Scientist: How does a small protein grip a site made largely of hydrophobic side chains and strand backbone that needs hydrogen-bond partners? The target is the peptidase S9 prolyl oligopeptidase catalytic domain-containing protein from Kyrpidia tusciae, and the design is a 66-residue minibinder.

Target sequence: MRWRARDNRSVEEPVLPLVKALHEQGVASLLFDFRNSGESEKDITSIGQFEKGDLLSAIDYAKSLGYKQIGLIGFSMGAATALMAAPEVNHLRFLVADSPFADLESYLRDHLSIWSGLPNFPFTPLIMGEIPLVTGVDPSNVKPIEAIKQVRDLPVLLIHAVNDDKIPSVNSVRLKETSGSAKTELWMTPGDRHLGSYLQDPHEYVKKVTDFAVSHF

Starting binder: MVILNFFDGKGKSYTYKSKDEIIPLPFDVTKFKAKRFIVVYFDEKGEIRLAEFERIDGEVKLIKIS

Predicted structure:
């Protein structure tokens, strides 16, 4: 499996600092690679390379080994995947979602014309119809906003740069407002880049995420 | 990217041999059903290493260590 490193930030930041900080607190990490760059030439096709089912299977395996205290940290598409998985994970200890979209279908409809360079009509409906055939993912079934309604008593930390240039931060606001868990927190940071919250203050970011995770084990 | 986090128990170790290196992993990587995944481990110097795996023809293969 090859990293989709558009630049070092999308692959090594914030993942490596977080994994190191978690390790120092006795927390092990397993990484699932998504194409979460947002501007990758194959953003849509990368959706089909990691599915909620594979994440749930990995969680089940970890539980079979006796790891009972499990949490999730997801970024971009991975944040959405983690949100979609959360209602199906018994006794999940925490969820951190950085820069999620709330609804894949509406997100794609809002952005496909920009990415393709084609007029919305008639091309956006045509491209939307092709996505399930190419990726195996029906965007109408990828709704973190609906999944978060089902979550109860789960500590959730939503993180978003206010001026995220790929996934508008209103997506995290909607998720916060819709969440079924009263333990859902939203940390809105300055910044104008997708996944840019880490770049604003890397030390604060790593500390907040690590403290959130460890405090809920 | 999704990071699956779990509290480290009693330091279980599963040996995976690749070329000139024996890699101590916290999981038996052949048990993961995902097509692609990355296992984090720490080498003898304590540095973070990423072992990337892909399931090719039903077999889990180490692709890269970084």
């Amino acid at each position: 499996m090859r990293w989709r490193a558009r630049d070092n930030r999308s692959v090594e930041e914030p993942v490596l600092p977080l994994v190191k900080a978690l390790h120092e607190q006795g927390v092990a990490s397993l990484l699932f690679d998504f194409r979460n760059s947002g501007e990758s030439e194959k953003d849509i096709t990368s959706i089909g390379q990691f599915e909620k089912g594979d994440l749930l299977s990995a969680i089940d395996y970890a539980k079979s080994l006796g790891y009972k205290q499990i949490g999730l940290i997801g970024f971009s598409m991975g944040a959405a995947t983690a949100l979609m998985a959360a209602p199906e994970v018994n006794h999940l200890r925490f969820l951190v979602a950085d820069s999620p979209f709330a609804d894949l279908e509406s997100y794609l409809r809002d952005h496909l014309s920009i990415w393709s360079g084609l007029p919305n009509f008639p091309f956006t409906p045509l491209i939307m119809g092709e996505i399930p055939l190419v990726t195996g993912v029906d965007p109408s079934n990828v709704k973190p906003i609906e999944a978060i309604k089902q979550v109860r008593d789960l500590p959730v930390l939503l993180i978003h740069a206010v001026n995220d240039d790929k996934i508008p931060s209103v997506n995290s606001v909607r998720l916060k407002e819709t969440s079924g868990s009263a333990k859902t927190e939203l940390w809105m940071t300055p910044g104008d880049r997708h996944l840019g919250s880490y770049l604003q203050d890397p030390h604060e970011y790593v500390k907040k995420v690590t403290d959130f995770a460890v405090s809920h084990f | 990217m999704v990071i699956l986090n779990f509290f480290d128990g009693k330091g279980k170790s599963y040996t995976y041999k690749s070329k000139d290196e024996i890699i101590p992993l916290p999981f038996d990587v052949t048990k993961f059903k995902a097509k692609r995944f990355i296992v984090v481990y720490f080498d003898e110097k304590g540095e973070i290493r990423l072992a990337e795996f892909e399931r090719i023809d039903g077999e889990v293969k180490l692709i890269k260590i970084s």

Colleague: The binder's first strand runs between two target strands, pairing with both, while a loop and later strands cover nearby surface. All structures and binding effects here are computed, with no experimental test. Each binder mutant is compared with the reference, the best design so far.

Scientist: Is E52→R a gain-of-affinity mutation?

Colleague: No, predicted affinity is about unchanged. In the binder's fifth strand, E52 lies against target W3, whereas arginine forms a salt bridge with target D33. Binder A34 also loses touch with target F32, so gains and losses may cancel.

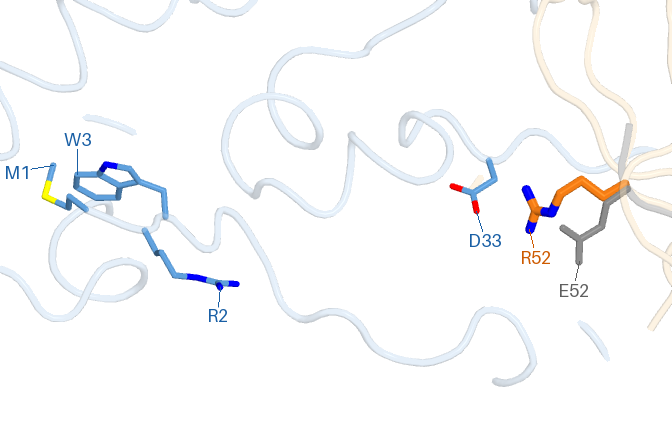
E52→R near target W3 and D33, with the old side chain gray, the new one orange and target residues blue. The close-ups each come from a single predicted structure, whose polar contacts are dashed; only those that persist from model to model count as bonds in the text.

Scientist: Does L4→P strengthen binding?

Colleague: No, predicted binding gets weaker. L4, in the first strand, hydrogen-bonds to the backbone of target L30 and nestles against L30, F32, A58 and I59. The mutant has no reliable placement, probably because proline lacks the amide hydrogen used in strand pairing.

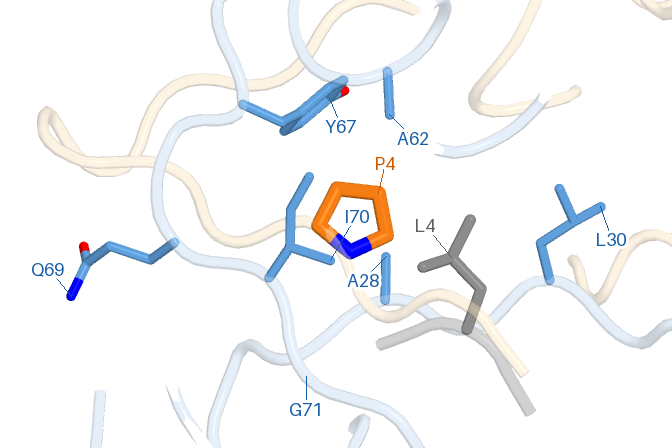
L4→P laid onto the earlier pose, with target A28, L30 and A62.

Scientist: Would a mutant with F32→N and E54→P outcompete the reference?

Colleague: No, it is predicted to lose, and its position is uncertain. The binder's loop residue F32 covers target L30, A58 and Y61, while binder E54 has no lasting contact. Asparagine may be too polar for that patch, or proline may distort the fifth strand.

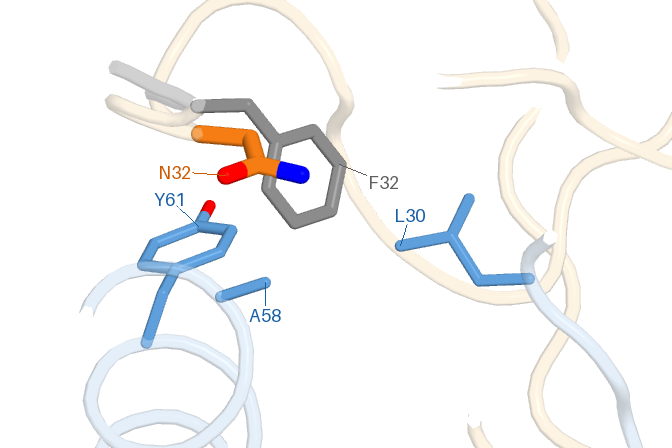
F32→N with target L30, A58 and Y61.

Scientist: Does V39→R give better affinity than the reference?

Colleague: No, poorer predicted affinity. V39, in the fourth strand, rests on target L30. With arginine the model finds no convincing complex, suggesting that a long, charged side chain suits this nonpolar spot badly.

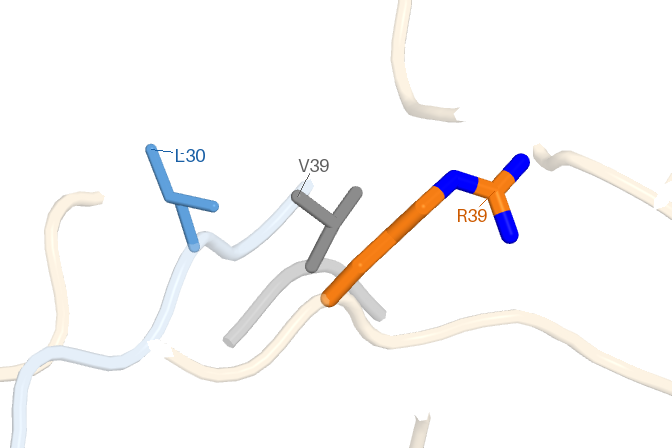
V39→R beside target L30.

Scientist: Do D8→H and K12→V together gain affinity?

Colleague: No, computed affinity hardly moves. In the loop after the first strand, histidine keeps the backbone bond to target G26, adds another hydrogen bond there, and touches V27, A28 and Y67. Valine gives up lysine's hydrogen bond to the target's L65 backbone and only grazes Y67, possibly offsetting that.

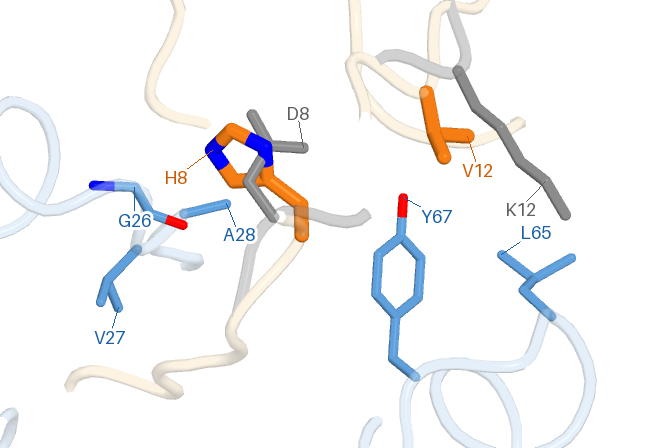
D8→H and K12→V with target G26, V27, A28, L65 and Y67.

Scientist: Does V2→L with F42→L strengthen binding?

Colleague: No, modeled binding stays about the same. In the first strand, leucine keeps valine's contacts with target F34, L55 and G78 and reaches F32, T81 and A82. In the fourth, L42 still meets target H23. The extra packing brings no evident benefit.

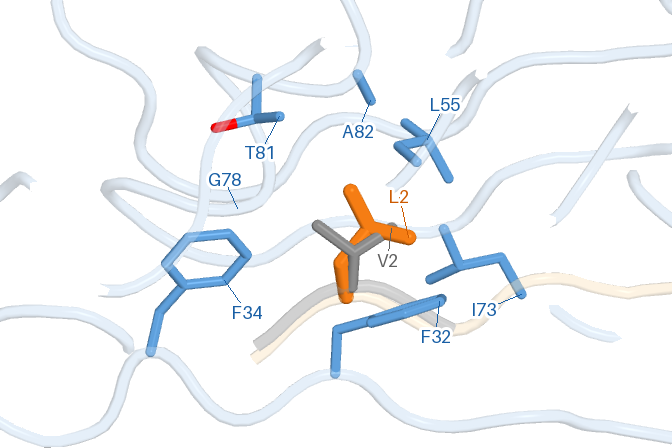
V2→L among target F32, F34, L55, G78, T81 and A82.

Scientist: Would K31→E with L50→R outcompete the reference?

Colleague: No, it would be expected to lose. The binder's loop residue K31 leans on target Y61, and its fifth-strand L50 on W3 and L16. The mutant cannot be placed confidently. Charge on that hydrophobic patch is a plausible cause, but so is the charge reversal at 31.

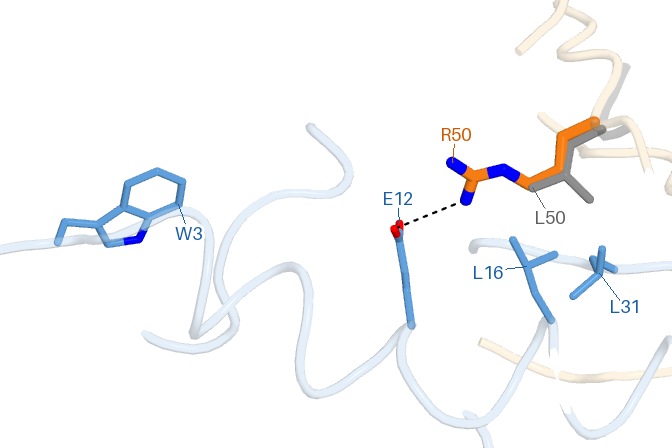
L50→R near target W3, E12, L16 and L31.

Scientist: Does D8→M give better affinity?

Colleague: Yes, better predicted affinity, and this mutant becomes the reference. The backbone bond to target G26 remains, and methionine adds packing against A28. An uncharged, nonpolar side chain seems to suit this edge. Histidine also reached A28, but its effect was mixed with that of K12→V.

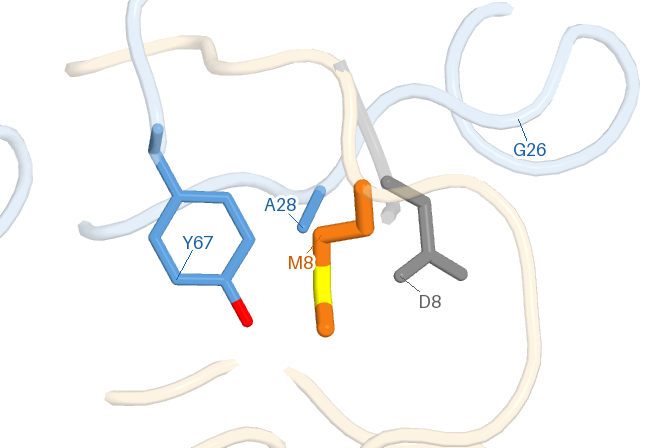
D8→M with target G26, A28 and Y67.

Scientist: Do L4→F and E52→D raise affinity?

Colleague: No, predicted affinity falls sharply, with no dependable binding geometry. Binder L4 fits among target L30, F32, A58, I59 and L72, where a ring may be too bulky. Shortening binder E52, which touches target W3, could contribute too.

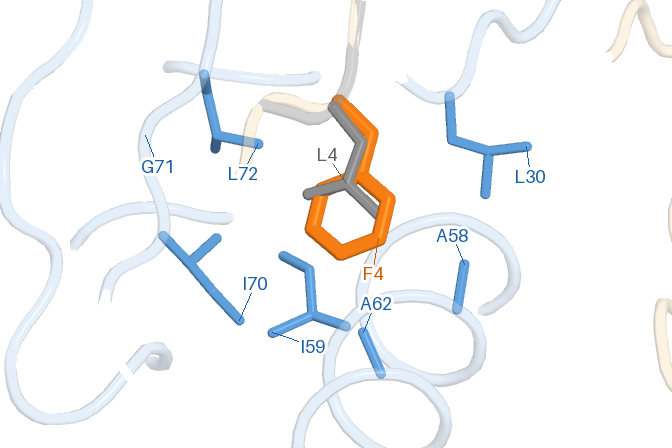
L4→F among target L30, A58, I59 and L72.

Scientist: Does V2→K with F42→L strengthen binding?

Colleague: No, predicted binding gets much weaker, and the arrangement is unresolved. Binder V2 sits against target F34, L55 and G78, and binder F42 against K20 and H23. F42→L was tolerated alongside V2→L, so burying lysine's charge is the likelier problem.

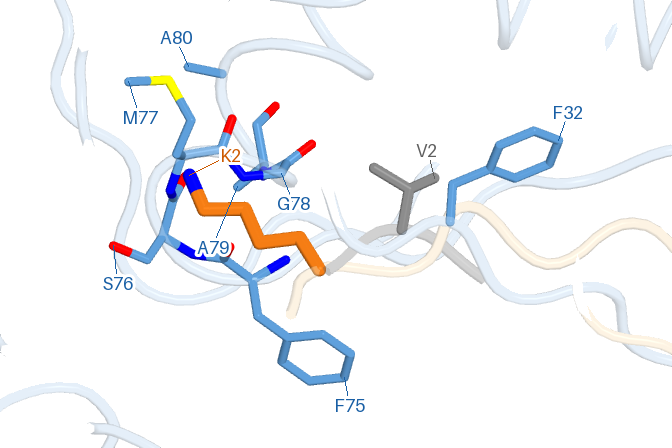
V2→K laid onto the earlier pose, with target F32, F75 and G78.

Scientist: Would the I3→Q mutant outcompete the reference?

Colleague: No, it is predicted to lose by a wide margin. I3 pairs with the backbone of target I73, its side chain surrounded by V15, V19, S29, L31, I73 and F75. No trustworthy pose emerges with glutamine, whose amide would presumably lack partners in such oily surroundings.

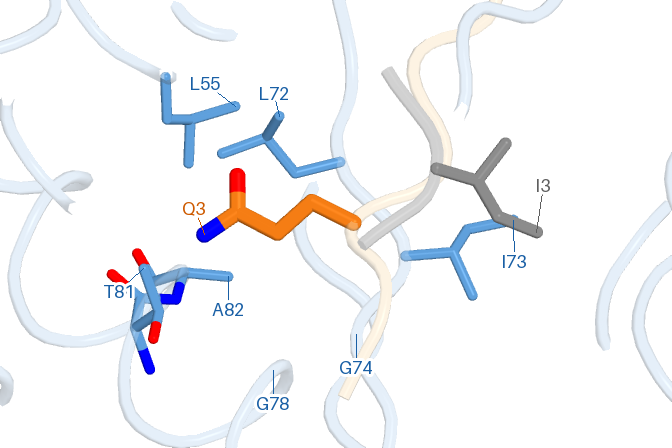
I3→Q laid onto the earlier pose, with target L72, I73 and G74.

Scientist: Does K31→Q give better affinity?

Colleague: No, about equal predicted affinity. Glutamine lies against target Y61 as lysine does, so this contact apparently needs no positive charge.

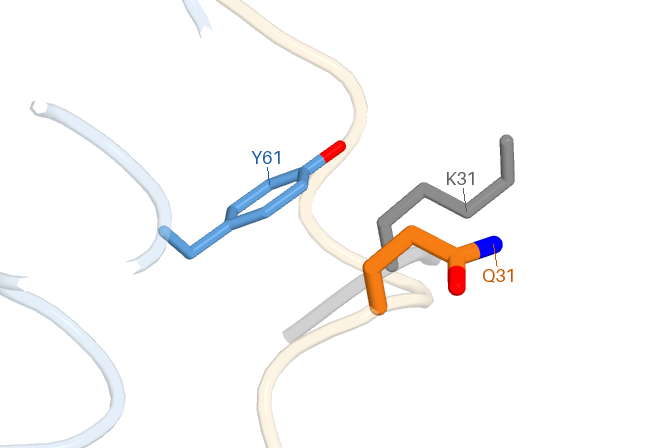
K31→Q beside target Y61.

Scientist: Is V2→I with F6→I a gain in affinity?

Colleague: Yes, predicted affinity improves, making this the reference. I2 extends valine's reach to target T81 and A82. I6 keeps its backbone bond to target A28 and its contact with Y67, but stops packing against A28. Binder V40 gains a backbone bond to target S29. Isoleucine favors strands, which may help, though neither mutation can be credited alone.

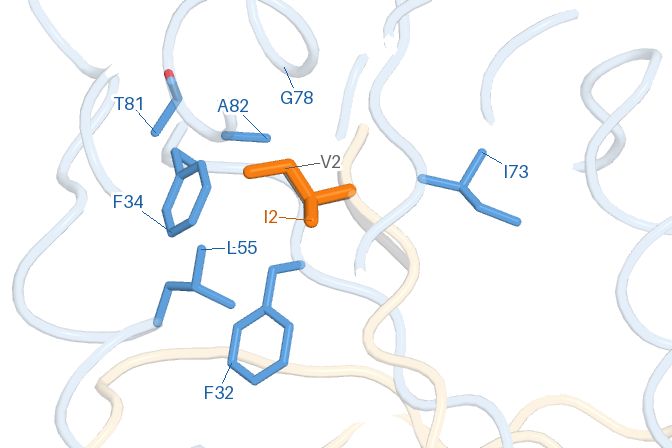
V2→I among target F34, L55, G78, T81 and A82.

Scientist: Does I3→Q strengthen binding in this background?

Colleague: No, modeled binding is again far weaker, with no settled pose. I3 has the same mostly hydrophobic target neighbors, including V15, V19, L31 and F75, and the changes on either side evidently do not make a polar residue acceptable.

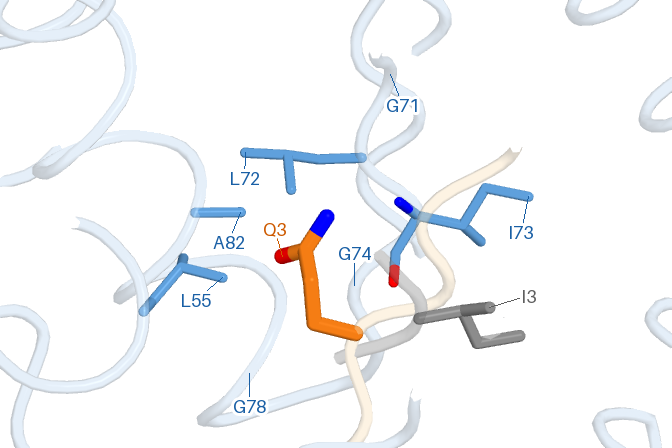
I3→Q laid onto the earlier pose, with target G71, I73 and G74.

Scientist: Would I2→V with L50→T outcompete the reference?

Colleague: Plausibly not; the predictions are evenly matched. Valine lets go of target T81 and A82, and binder V40 loses its bond to target S29. Threonine only brushes target L16, which binder I48 now touches, perhaps compensating. Isoleucine at 2 therefore looks dispensable, and the reference stands.

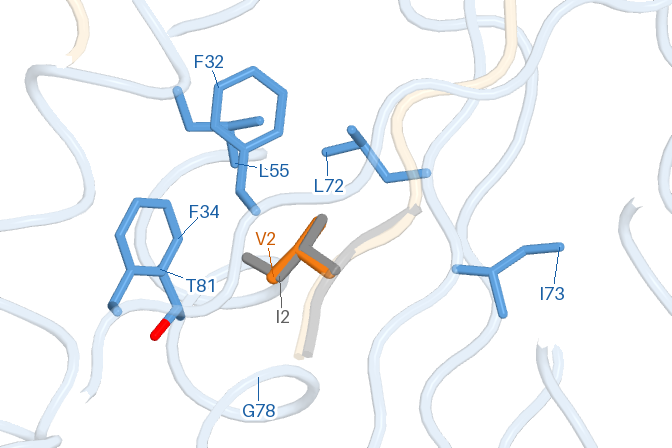
I2→V with target F34, L55, G78 and T81.

Scientist: Does N5→I give better affinity?

Colleague: No, far poorer predicted affinity. N5 hydrogen-bonds to the target's G71 backbone through both its main chain and side chain, and touches I73 and F94. Isoleucine instead pairs with target L30, normally binder L4's partner, while binder M1 switches from target F75 to F34. The strand appears to slip, suggesting that asparagine fixes its register.

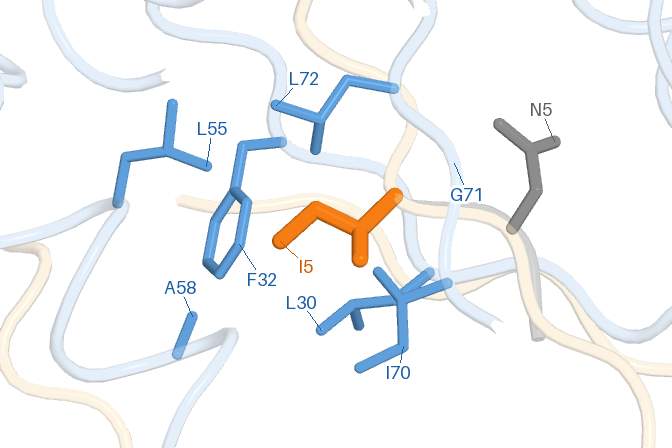
N5→I with target L30, F32, L55, G71 and L72.

Scientist: Do F7→K and S66→A gain affinity?

Colleague: Yes, computed affinity improves, and both enter the reference. At the first strand's end, lysine keeps the backbone bond to target Q69 and contacts with Q69 and F217, but leaves G26. The terminal serine has no stable contact, whereas alanine meets target W3, as binder I38 and K64 now do. Either mutation could be responsible.

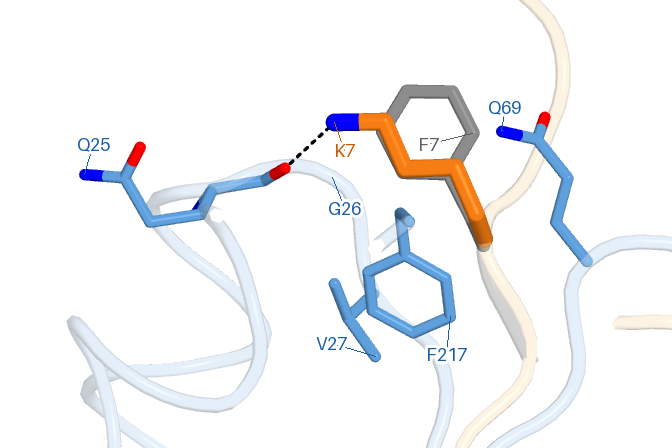
F7→K with target Q25, G26, Q69 and F217.

Scientist: Does F32→M strengthen binding?

Colleague: Yes, predicted binding is stronger, so it is carried forward. Methionine stays on target A58 and Y61 but leaves L30, and binder I2 loses target A82. Those contacts do not explain the gain; a flexible nonpolar chain may simply fit the loop better.

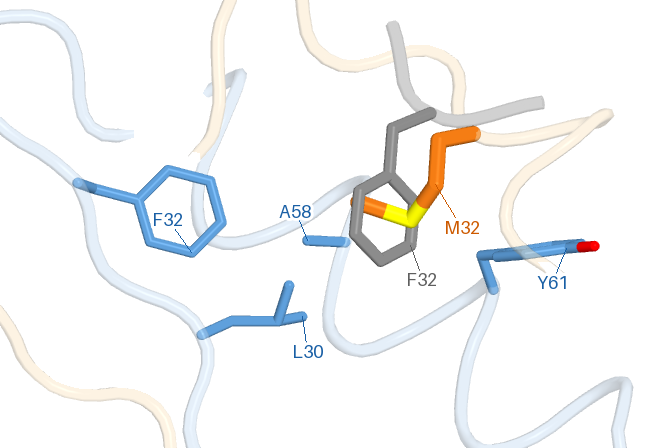
F32→M with target L30, F32, A58 and Y61.

Scientist: Which design comes out best overall?

Colleague: That one, which combines V2→I, F6→I, F7→K, D8→M, F32→M and S66→A. It has a confidently modeled interface and is predicted to bind far better than the start.

Final binder: MIILNIKMGKGKSYTYKSKDEIIPLPFDVTKMKAKRFIVVYFDEKGEIRLAEFERIDGEVKLIKIA

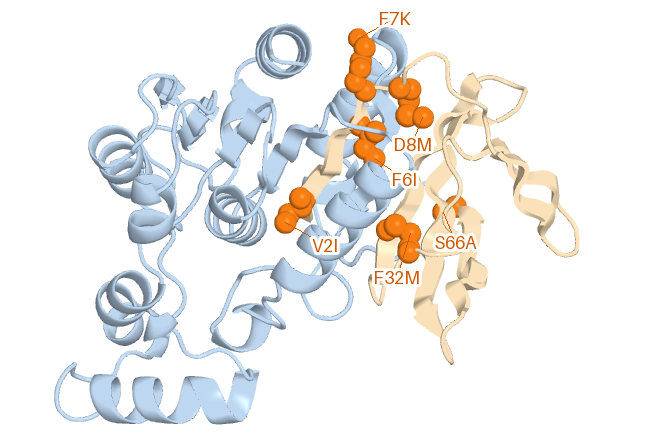
The final complex, with the target pale blue, the binder pale orange and side chains that differ from the start as orange spheres.

Scientist: So what does this target want from a binder?

Colleague: The predictions favor a first strand paired in register with the target on both sides. Its core is valine, isoleucine or leucine at binder position 2, isoleucine at 3, leucine at 4 and asparagine at 5 to bond with the target's G71 backbone. Isoleucine at 6 and lysine at 7 fit well, though each arrived with another mutation.

Around that strand, they favor methionine at binder position 8 near target A28, methionine at 32 against target A58 and Y61, and a compact hydrophobe at 39 on target L30. Binder positions 31 and 52 allow some variation. They disfavor proline at 4, glutamine at 3, isoleucine at 5 and arginine at 39, and, less certainly because those mutations came in pairs, lysine at 2, phenylalanine at 4, asparagine at 32 and arginine at 50.